# Designing a minibinder against a HIT family protein

Our target is a HIT family protein from Xanthomonadaceae.

Target sequence: MNFQLDPRLDADTRLIAQWPLSELRLMDDAQYPWLILVPRIPGARELIDLGDAERAQLQQEIDAAAHLLRQAFSPDKLNIAALGNVVEQLHVHIIARFRSDAAWPRPVWGVHPVKPRSQDELATFQARLMPHLPSFATEKPA

Starting binder: SDVEYTLEEVKEYLRKKGFSKYTDKPLTKEDLIELADIAEKVDDKELRFFIVALIYLHYNPGKKYRKR

Computed backbone of the complex, before any changes:
């Protein structure tokens, strides 16, 4: 069975990079540097649906996304969460938080309406983020 | 609807803008850093879009870059 991104994730996010296990995606809310990892595992809904190797790889990618946000944005904190009540497909949020951000000290959900980026705001964000993207070994079996 | 650009279309645009250094060879990490710095500093929004598209397509081979 082929991996299929949930339509709501597809509509609400923009692809940044294909990582060994996951798509790294950007949540389209200009208020926060907000990354989402979506493991390309058909039918996965919970972290415990993953095998040991898959779960270990996902954790490495979560760590990489967290380091990426720290390097690019120097946040006051990171928030890392998996919330699946609306989008049941397994996805993990990694969000850079600032004491000055629009929702501090609350989680970003339910505080303000989403503020989509203009195309130029998106390009500017991508230009800031992408130099910090890690190189993963591409040792997938041939 | 949305306009999508292939790698070839992005390279053609950038080649015409004098970016042959980056379009005519594989990109190194140093090239990606240089391109990102240029994209942050340029005032030309169209040029920024296409520089970012080139970087994006490096990380997402086989995809197209979509303008909204």
């Amino acid at each position: 069975m082929n991996f299929q991104l949930d339509p709501r994730l597809d509509a609400d996010t923009r692809l940044i990079a294909q990582w060994p296990l996951s798509e790294l995606r950007l949540m389209d809310d200009a208020q926060y540097p907000w990354l989402i990892l979506v493991p390309r595992i058909p039918g996965a809904r919970e972290l415990i649906d993953l095998g040991d190797a898959e779960r270990a790889q996902l954790q490495q990618e979560i760590d990489a996304a967290a380091h990426l946000l720290r390097q690019a944005f120097s946040p006051d904190k990171l928030n890392i969460a998996a919330l699946g009540n609306v989008v049941e497909q397994l996805h993990v949020h990694i969000i850079a938080r600032f004491r000055s951000d629009a929702a501090w000290p609350r989680p970003v959900w339910g505080v303000h309406p989403v503020k989509p980026r203009s195309q130029d705001e998106l390009a500017t964000f991508q230009a800031r983020l992408m130099p910090h993207l890690p190189s993963f070994a591409t040792e997938k079996p041939a | 609807s949305d306009v999508e650009y292939t790698l070839e279309e992005v390279k053609e645009y950038l080649r015409k803008k004098g970016f042959s250094k980056y379009t005519d060879k594989p990109l190194t990490k140093e090239d990606l850093i240089e391109l990102a710095d240029i994209a942050e500093k340029v005032d030309d929004k169209e040029l920024r879009f296409f520089i970012v598209a080139l970087i994006y397509l490096h990380y997402n081979p086989g995809k197209k870059y979509r303008k909204r």

Every structure here is predicted, and every verdict on binding is computed from those structures rather than measured.

## The binder's fourth helix and its neighbours

We begin with two swaps, R48H and V52Y. The binder's R48 forms a salt bridge with the target's D120, and V52 rests against target A123 and Q126. With these swaps, the predicted interaction is badly undermined. The model cannot place the binder reliably. Losing the charge or crowding in a large ring could each be responsible.

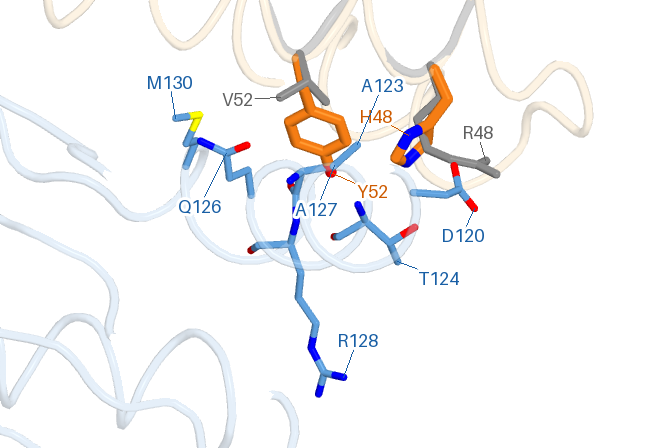
R48H and V52Y laid onto the earlier pose near target D120, A123 and Q126, with old side chains gray, new ones orange and target residues blue. The close-ups each come from a single predicted structure, whose polar contacts are dashed; the discussion ignores those that don't recur across predictions.

Again from the starting binder, we try V42T and Y56F. V42 sits in a loop with no lasting target contact, while Y56 lies against target L15 and M130. Predicted affinity goes up, and this candidate becomes the reference, our best so far. F56 keeps L15, V52 now reaches M130, and R48 gains a hydrogen bond to target T124. Dropping a hydroxyl plausibly suits this greasy patch, though T42, still out of contact, may contribute.

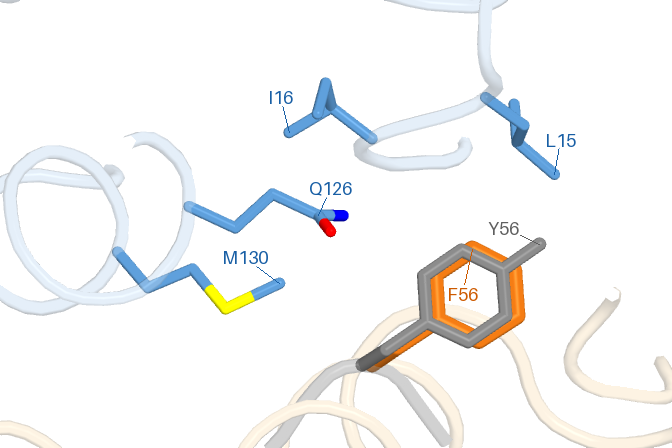
Y56F with target L15, I16, Q126 and M130.

Next come Y59V and K67E. Y59 leans on target L133, and K67, in the binder's tail, on Q119. Introduced together, they severely compromise predicted affinity. The binder repositions, V59 meets target M130 and T138, and E67 makes no stable contact. Valine may be too short to replace the ring, but the charge reversal could also matter.

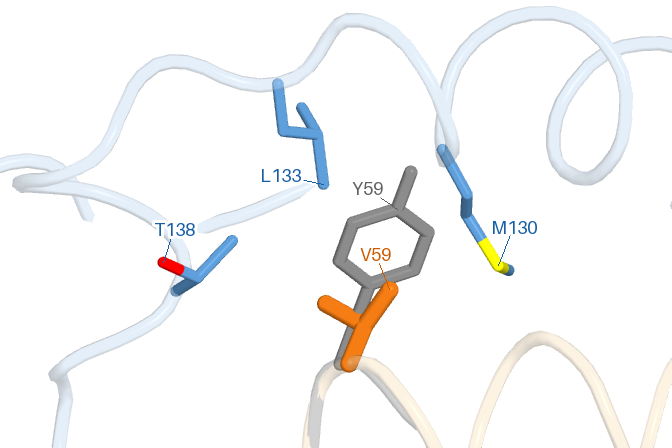
Y59V with target M130, L133 and T138, the old binder laid onto the new pose.

Now take K21E, L32I and V52A. Only V52 has regular partners, the target's A123, Q126, A127 and M130. The swaps make predicted binding much weaker. A52 keeps just A123, I32 finds target P131, and E21 stays out of contact. The binder moves and R48 loses its bond to T124, but we cannot pin that on any one swap.

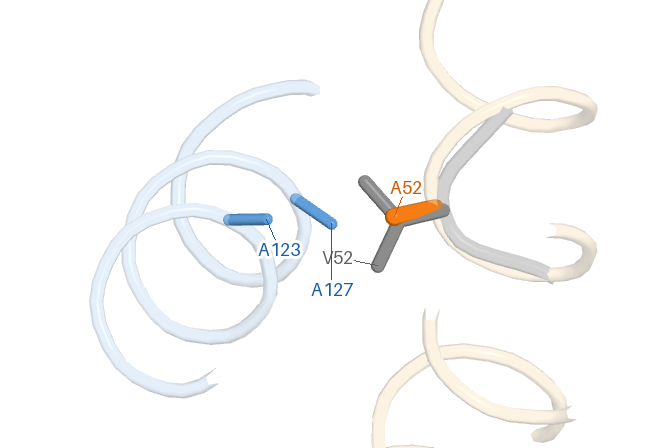
V52A with target A123 and A127, the old binder laid onto the new pose.

Consider A36V and I55T. A36, on the third helix, touches target P131, and I55 touches M130. This variant loses a great deal of predicted affinity. In a shifted arrangement, V36 meets target A127 and R128, and T55 meets A127 and M130. Extra bulk at 36 may displace the helix, and threonine is probably a poorer partner for methionine.

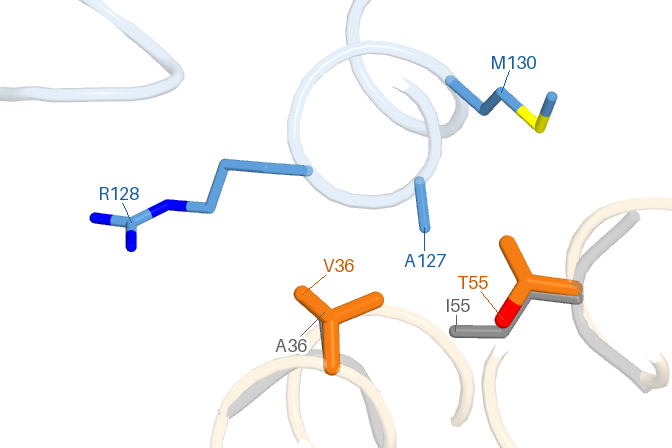
A36V and I55T with target A127, R128 and M130, the old binder laid onto the new pose.

The next candidate carries E40D and Y59A. E40 only grazes target A127 and R128, while Y59 rests on L133. Here the modelled interaction is strongly undermined. D40 forms a salt bridge with R128, but A59 loses touch with the target and the binder moves. The new charge pair apparently cannot make up for what is lost.

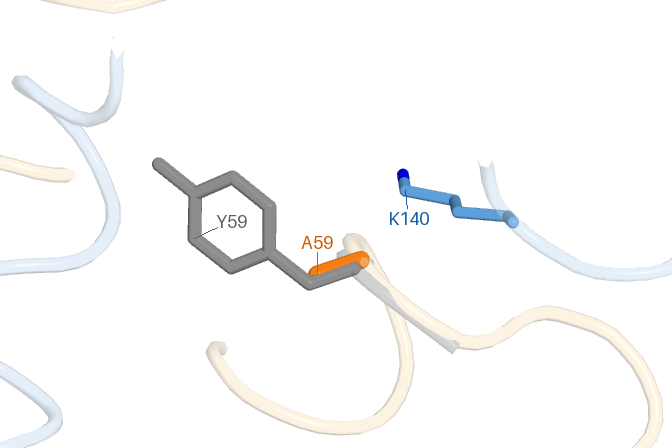
Y59A with target K140, the old binder laid onto the new pose.

What about R48W and Y59H? R48 pairs with target D120 and contacts A123 and T124; Y59 has L133. The forecast for affinity is down. The binder resettles with W48 still hydrogen-bonded to T124, and H59 bonds to the target's M130 backbone. A neutral tryptophan cannot form the salt bridge, which is one likely cost.

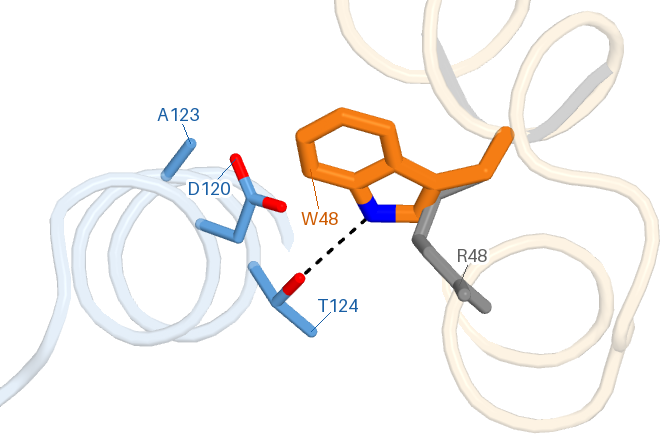
R48W with target D120, A123 and T124, the old binder laid onto the new pose.

## The binder's tail and the adjoining helix

We turn to F56N, Y65W and K67T. F56 touches target L15, Y65 lies against R14 and hydrogen-bonds to Q126, and K67 touches Q119. Introducing all three leaves predicted affinity heavily compromised. The binder shifts, N56 meets M130 instead of L15, and neither new tail residue holds a contact. Losing the nonpolar ring at 56 and the hydroxyl at 65 could both hurt.

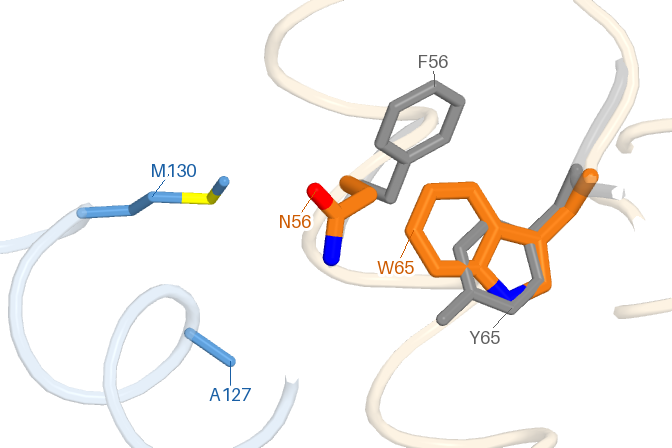
F56N and Y65W with target A127 and M130, the old binder laid onto the new pose.

Now K45P, N60S and R68S. K45 touches target D120, N60 hydrogen-bonds to the backbone of I16 and Q18, and R68 forms a salt bridge with D28 while sitting near the like-charged R14. These swaps make predicted binding about the same, so we keep the reference. P45 and S60 lose their contacts, while S68 hydrogen-bonds to target Q119. The binder shifts, and its K29, L32 and I33 gain P131. Those gains may offset the losses, so movement alone need not be costly.

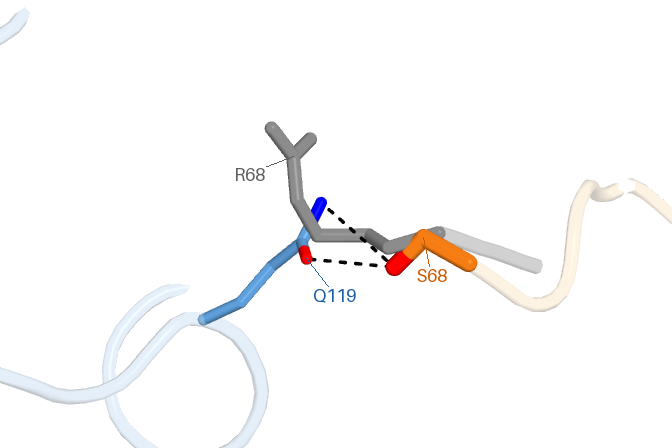
R68S with target Q119, the old binder laid onto the new pose.

Our next pair is E40H and F49L. E40 brushes target A127 and R128, and F49 lies against Q119. This variant loses predicted affinity. With the binder displaced, H40 only skims T124 and R128, and L49 has no lasting partner. Leucine may lack the ring's reach, while histidine seems to add little.

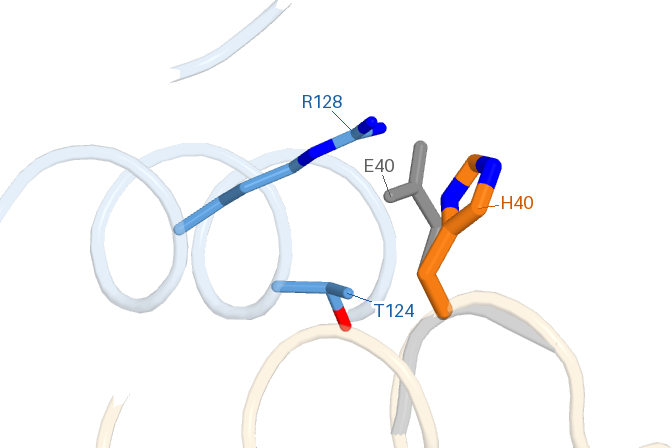
E40H with target T124 and R128, the old binder laid onto the new pose.

Then we have F56R and K63F. F56 sits on target L15, and the loop residue K63 lightly touches L15 and Q18. The swaps deeply undermine the computed interaction. The binder moves, R56 meets M130, and F63 finds no stable partner. As with asparagine, a polar side chain at 56 gives up L15, suggesting that this spot prefers a hydrophobic one.

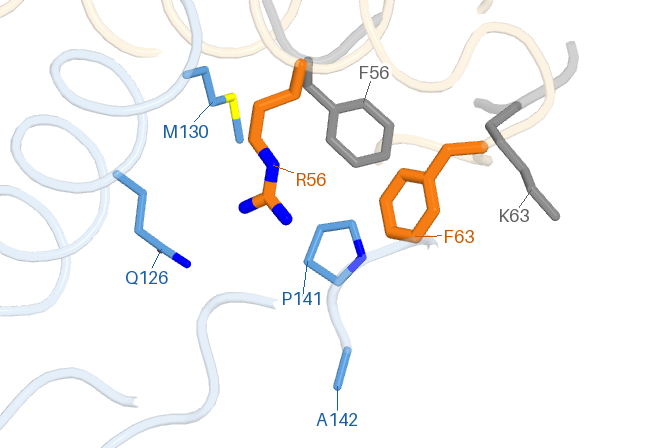
F56R and K63F with target Q126, M130, P141 and A142, the old binder laid onto the new pose.

Take F49L, V52P and R68Q together. F49 touches target Q119, V52 lies along the helix from A123 to M130, and R68 pairs with D28. Expected affinity is down. In the altered pose, L49 again loses Q119, and Q68 keeps Q119 without the salt bridge. P52 touches A123, T124 and A127, but proline lacks a backbone NH and may distort the binder's helix.

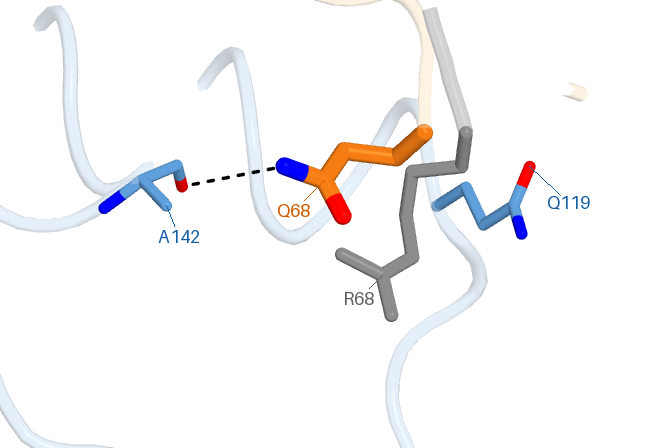
R68Q with target Q119 and A142, the old binder laid onto the new pose.

## The binder's third helix

Here the swaps are K29R and E40L. K29 has no regular partner, and E40 makes only glancing contact with target A127 and R128. Introduced into the binder, they improve predicted affinity, giving us a new reference. R29 hydrogen-bonds to the target's L133 backbone, and L40 settles against A127 and R128. Arginine's reach and leucine's nonpolar surface could both help; the long stem of a target arginine offers a place to pack.

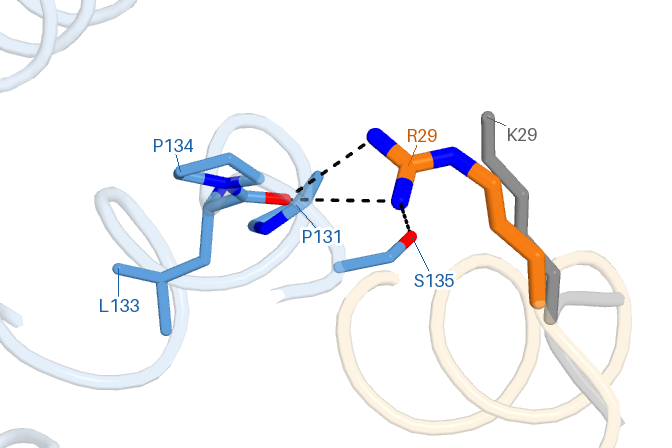
K29R with target P131, L133, P134 and S135.

From there we try A36L and L40F. A36 touches target P131, and L40 touches A127 and R128. These swaps make predicted binding far weaker. No dependable arrangement of the complex emerges. Both side chains grow, so crowding is a reasonable guess, consistent with the earlier valine at 36.

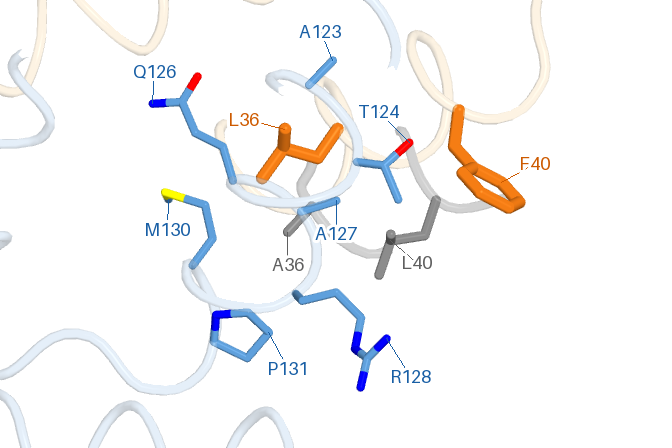
A36L and L40F with target T124, A127, R128 and P131.

## Across the helices and tail

Next are R48E and R68Q. These arginines form salt bridges with the target's D120 and D28, respectively. The variant loses much of its predicted affinity. E48 still bonds to T124 but now puts a negative charge beside D120. Q68 hydrogen-bonds to target R14 and gives up D28. Since an earlier candidate tolerated losing R68, repulsion at 48 is the likelier culprit.

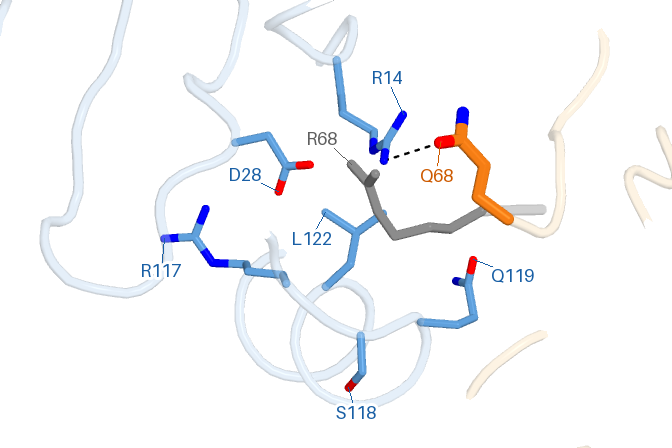
R68Q with target R14, D28, R117 and Q119.

Consider I55Y, F56D and Y59I. The old residues touch target M130, L15 and L133, respectively. With these changes, the predicted interaction is undermined. Y55 reaches both M130 and L133, but D56 and I59 make only faint contacts around I16, and the binder's N60 loses several of its own. An acid probably suits this hydrophobic patch poorly.

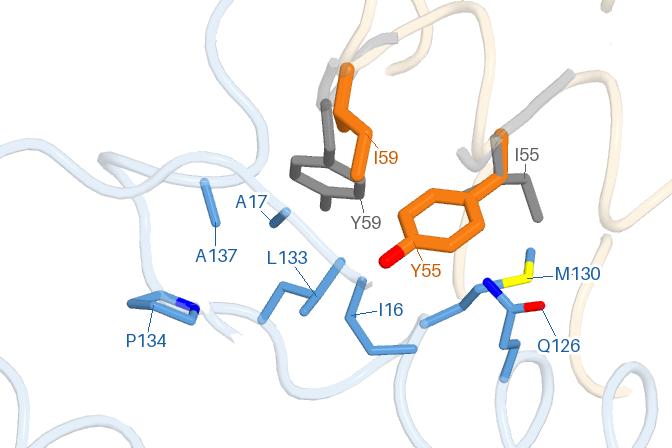
I55Y and Y59I with target I16, A17, M130 and L133.

Now A39Y and Y65F. A39 just brushes target A127, while Y65 touches R14 and hydrogen-bonds to Q126. Computed affinity is sharply down. The binder's placement becomes uncertain, leaving no contacts to interpret. Tyrosine may not fit at 39, and phenylalanine lacks the hydroxyl for hydrogen bonding at 65.

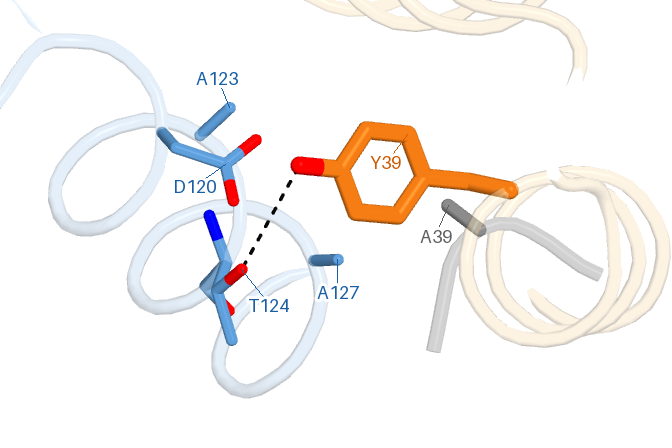
A39Y with target D120, A123, T124 and A127.

We come to L32I, I33K and V52A. Neither L32 nor I33 holds a contact, while V52 touches target A123, Q126 and A127. Introducing this trio improves predicted affinity, and it becomes the reference. I32 rests on target P131, K33 grazes it, and A52 keeps A123. The binder's A36 gains A127, and Y59 bonds to the M130 backbone, perhaps because the helices sit more snugly. L32I and V52A fared badly alongside K21E on an earlier reference, so their value appears to depend on context.

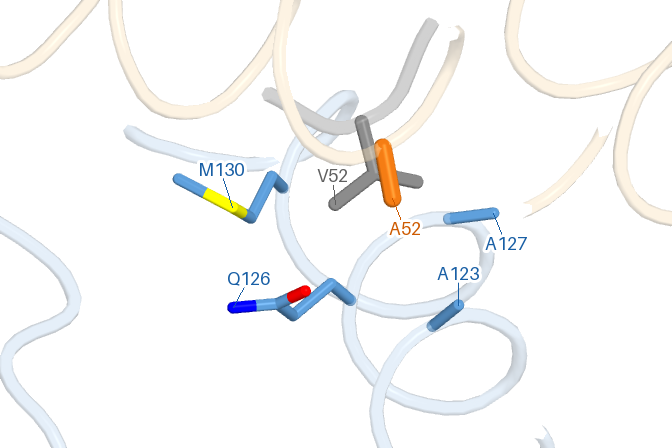
V52A with target A123, Q126, A127 and M130.

Then come R29T and Y59K. R29 hydrogen-bonds to the target backbone at P131 and L133; Y59 bonds to the M130 backbone and lies against M130 and L133. The swaps make predicted binding weaker. T29 loses contact and K59 keeps only L133. The missing backbone hydrogen bonds are a likely reason.

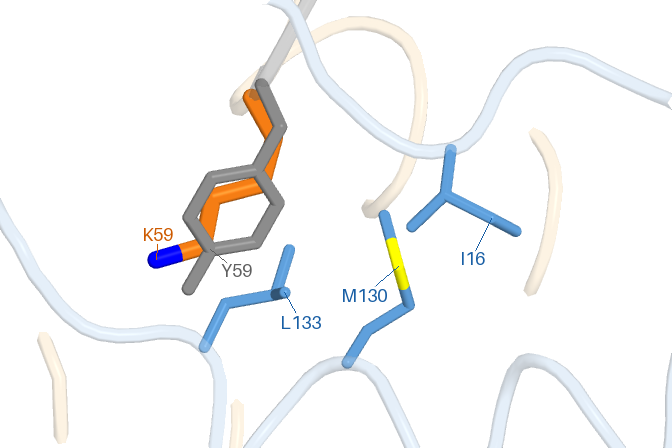
Y59K with target I16, M130 and L133.

## The interface as a whole

Our best design carries K29R, L32I, I33K, E40L, V42T, V52A and Y56F. It is predicted to bind far better than the starting binder, with a confidently modelled interface.

Final sequence: SDVEYTLEEVKEYLRKKGFSKYTDKPLTREDIKELADIALKTDDKELRFFIAALIFLHYNPGKKYRKR

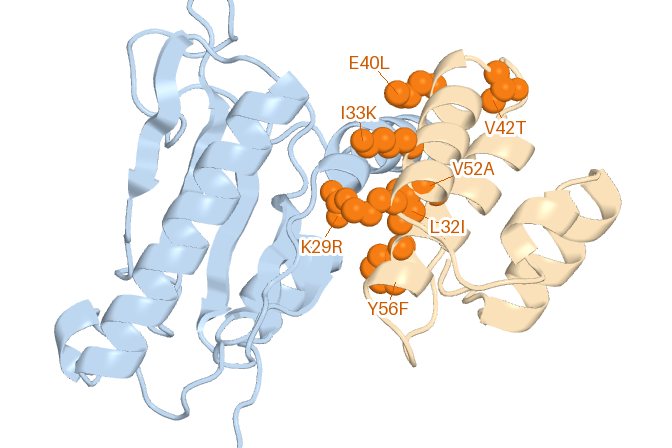
The final complex, with the target pale blue, the binder pale orange and side chains that differ from the start as orange spheres.

So what does this target want? Because the swaps came in groups, each preference is an inference. Along the target's helix from Q119 to P131, the predictions favor close, mostly nonpolar packing by the binder: I32, a small A36, L40, an aromatic F49, a compact residue at 52 and I55. Beside target L15, M130 and L133, they favor the rings of F56 and Y59; every candidate replacing either one fared worse.

Among polar contacts, the predictions favor the binder's R48 facing target D120 and T124, R29 reaching the target backbone, and Y65 bonding to Q126. The binder's K45, N60 and R68 also make contacts but appear more negotiable.

The predictions argue against an acid at binder position 48, polar or charged residues at 56, and proline at 52. They also caution against added bulk at 36 and 39, or large rings at 40 and 52, where room against the target's helix seems scarce.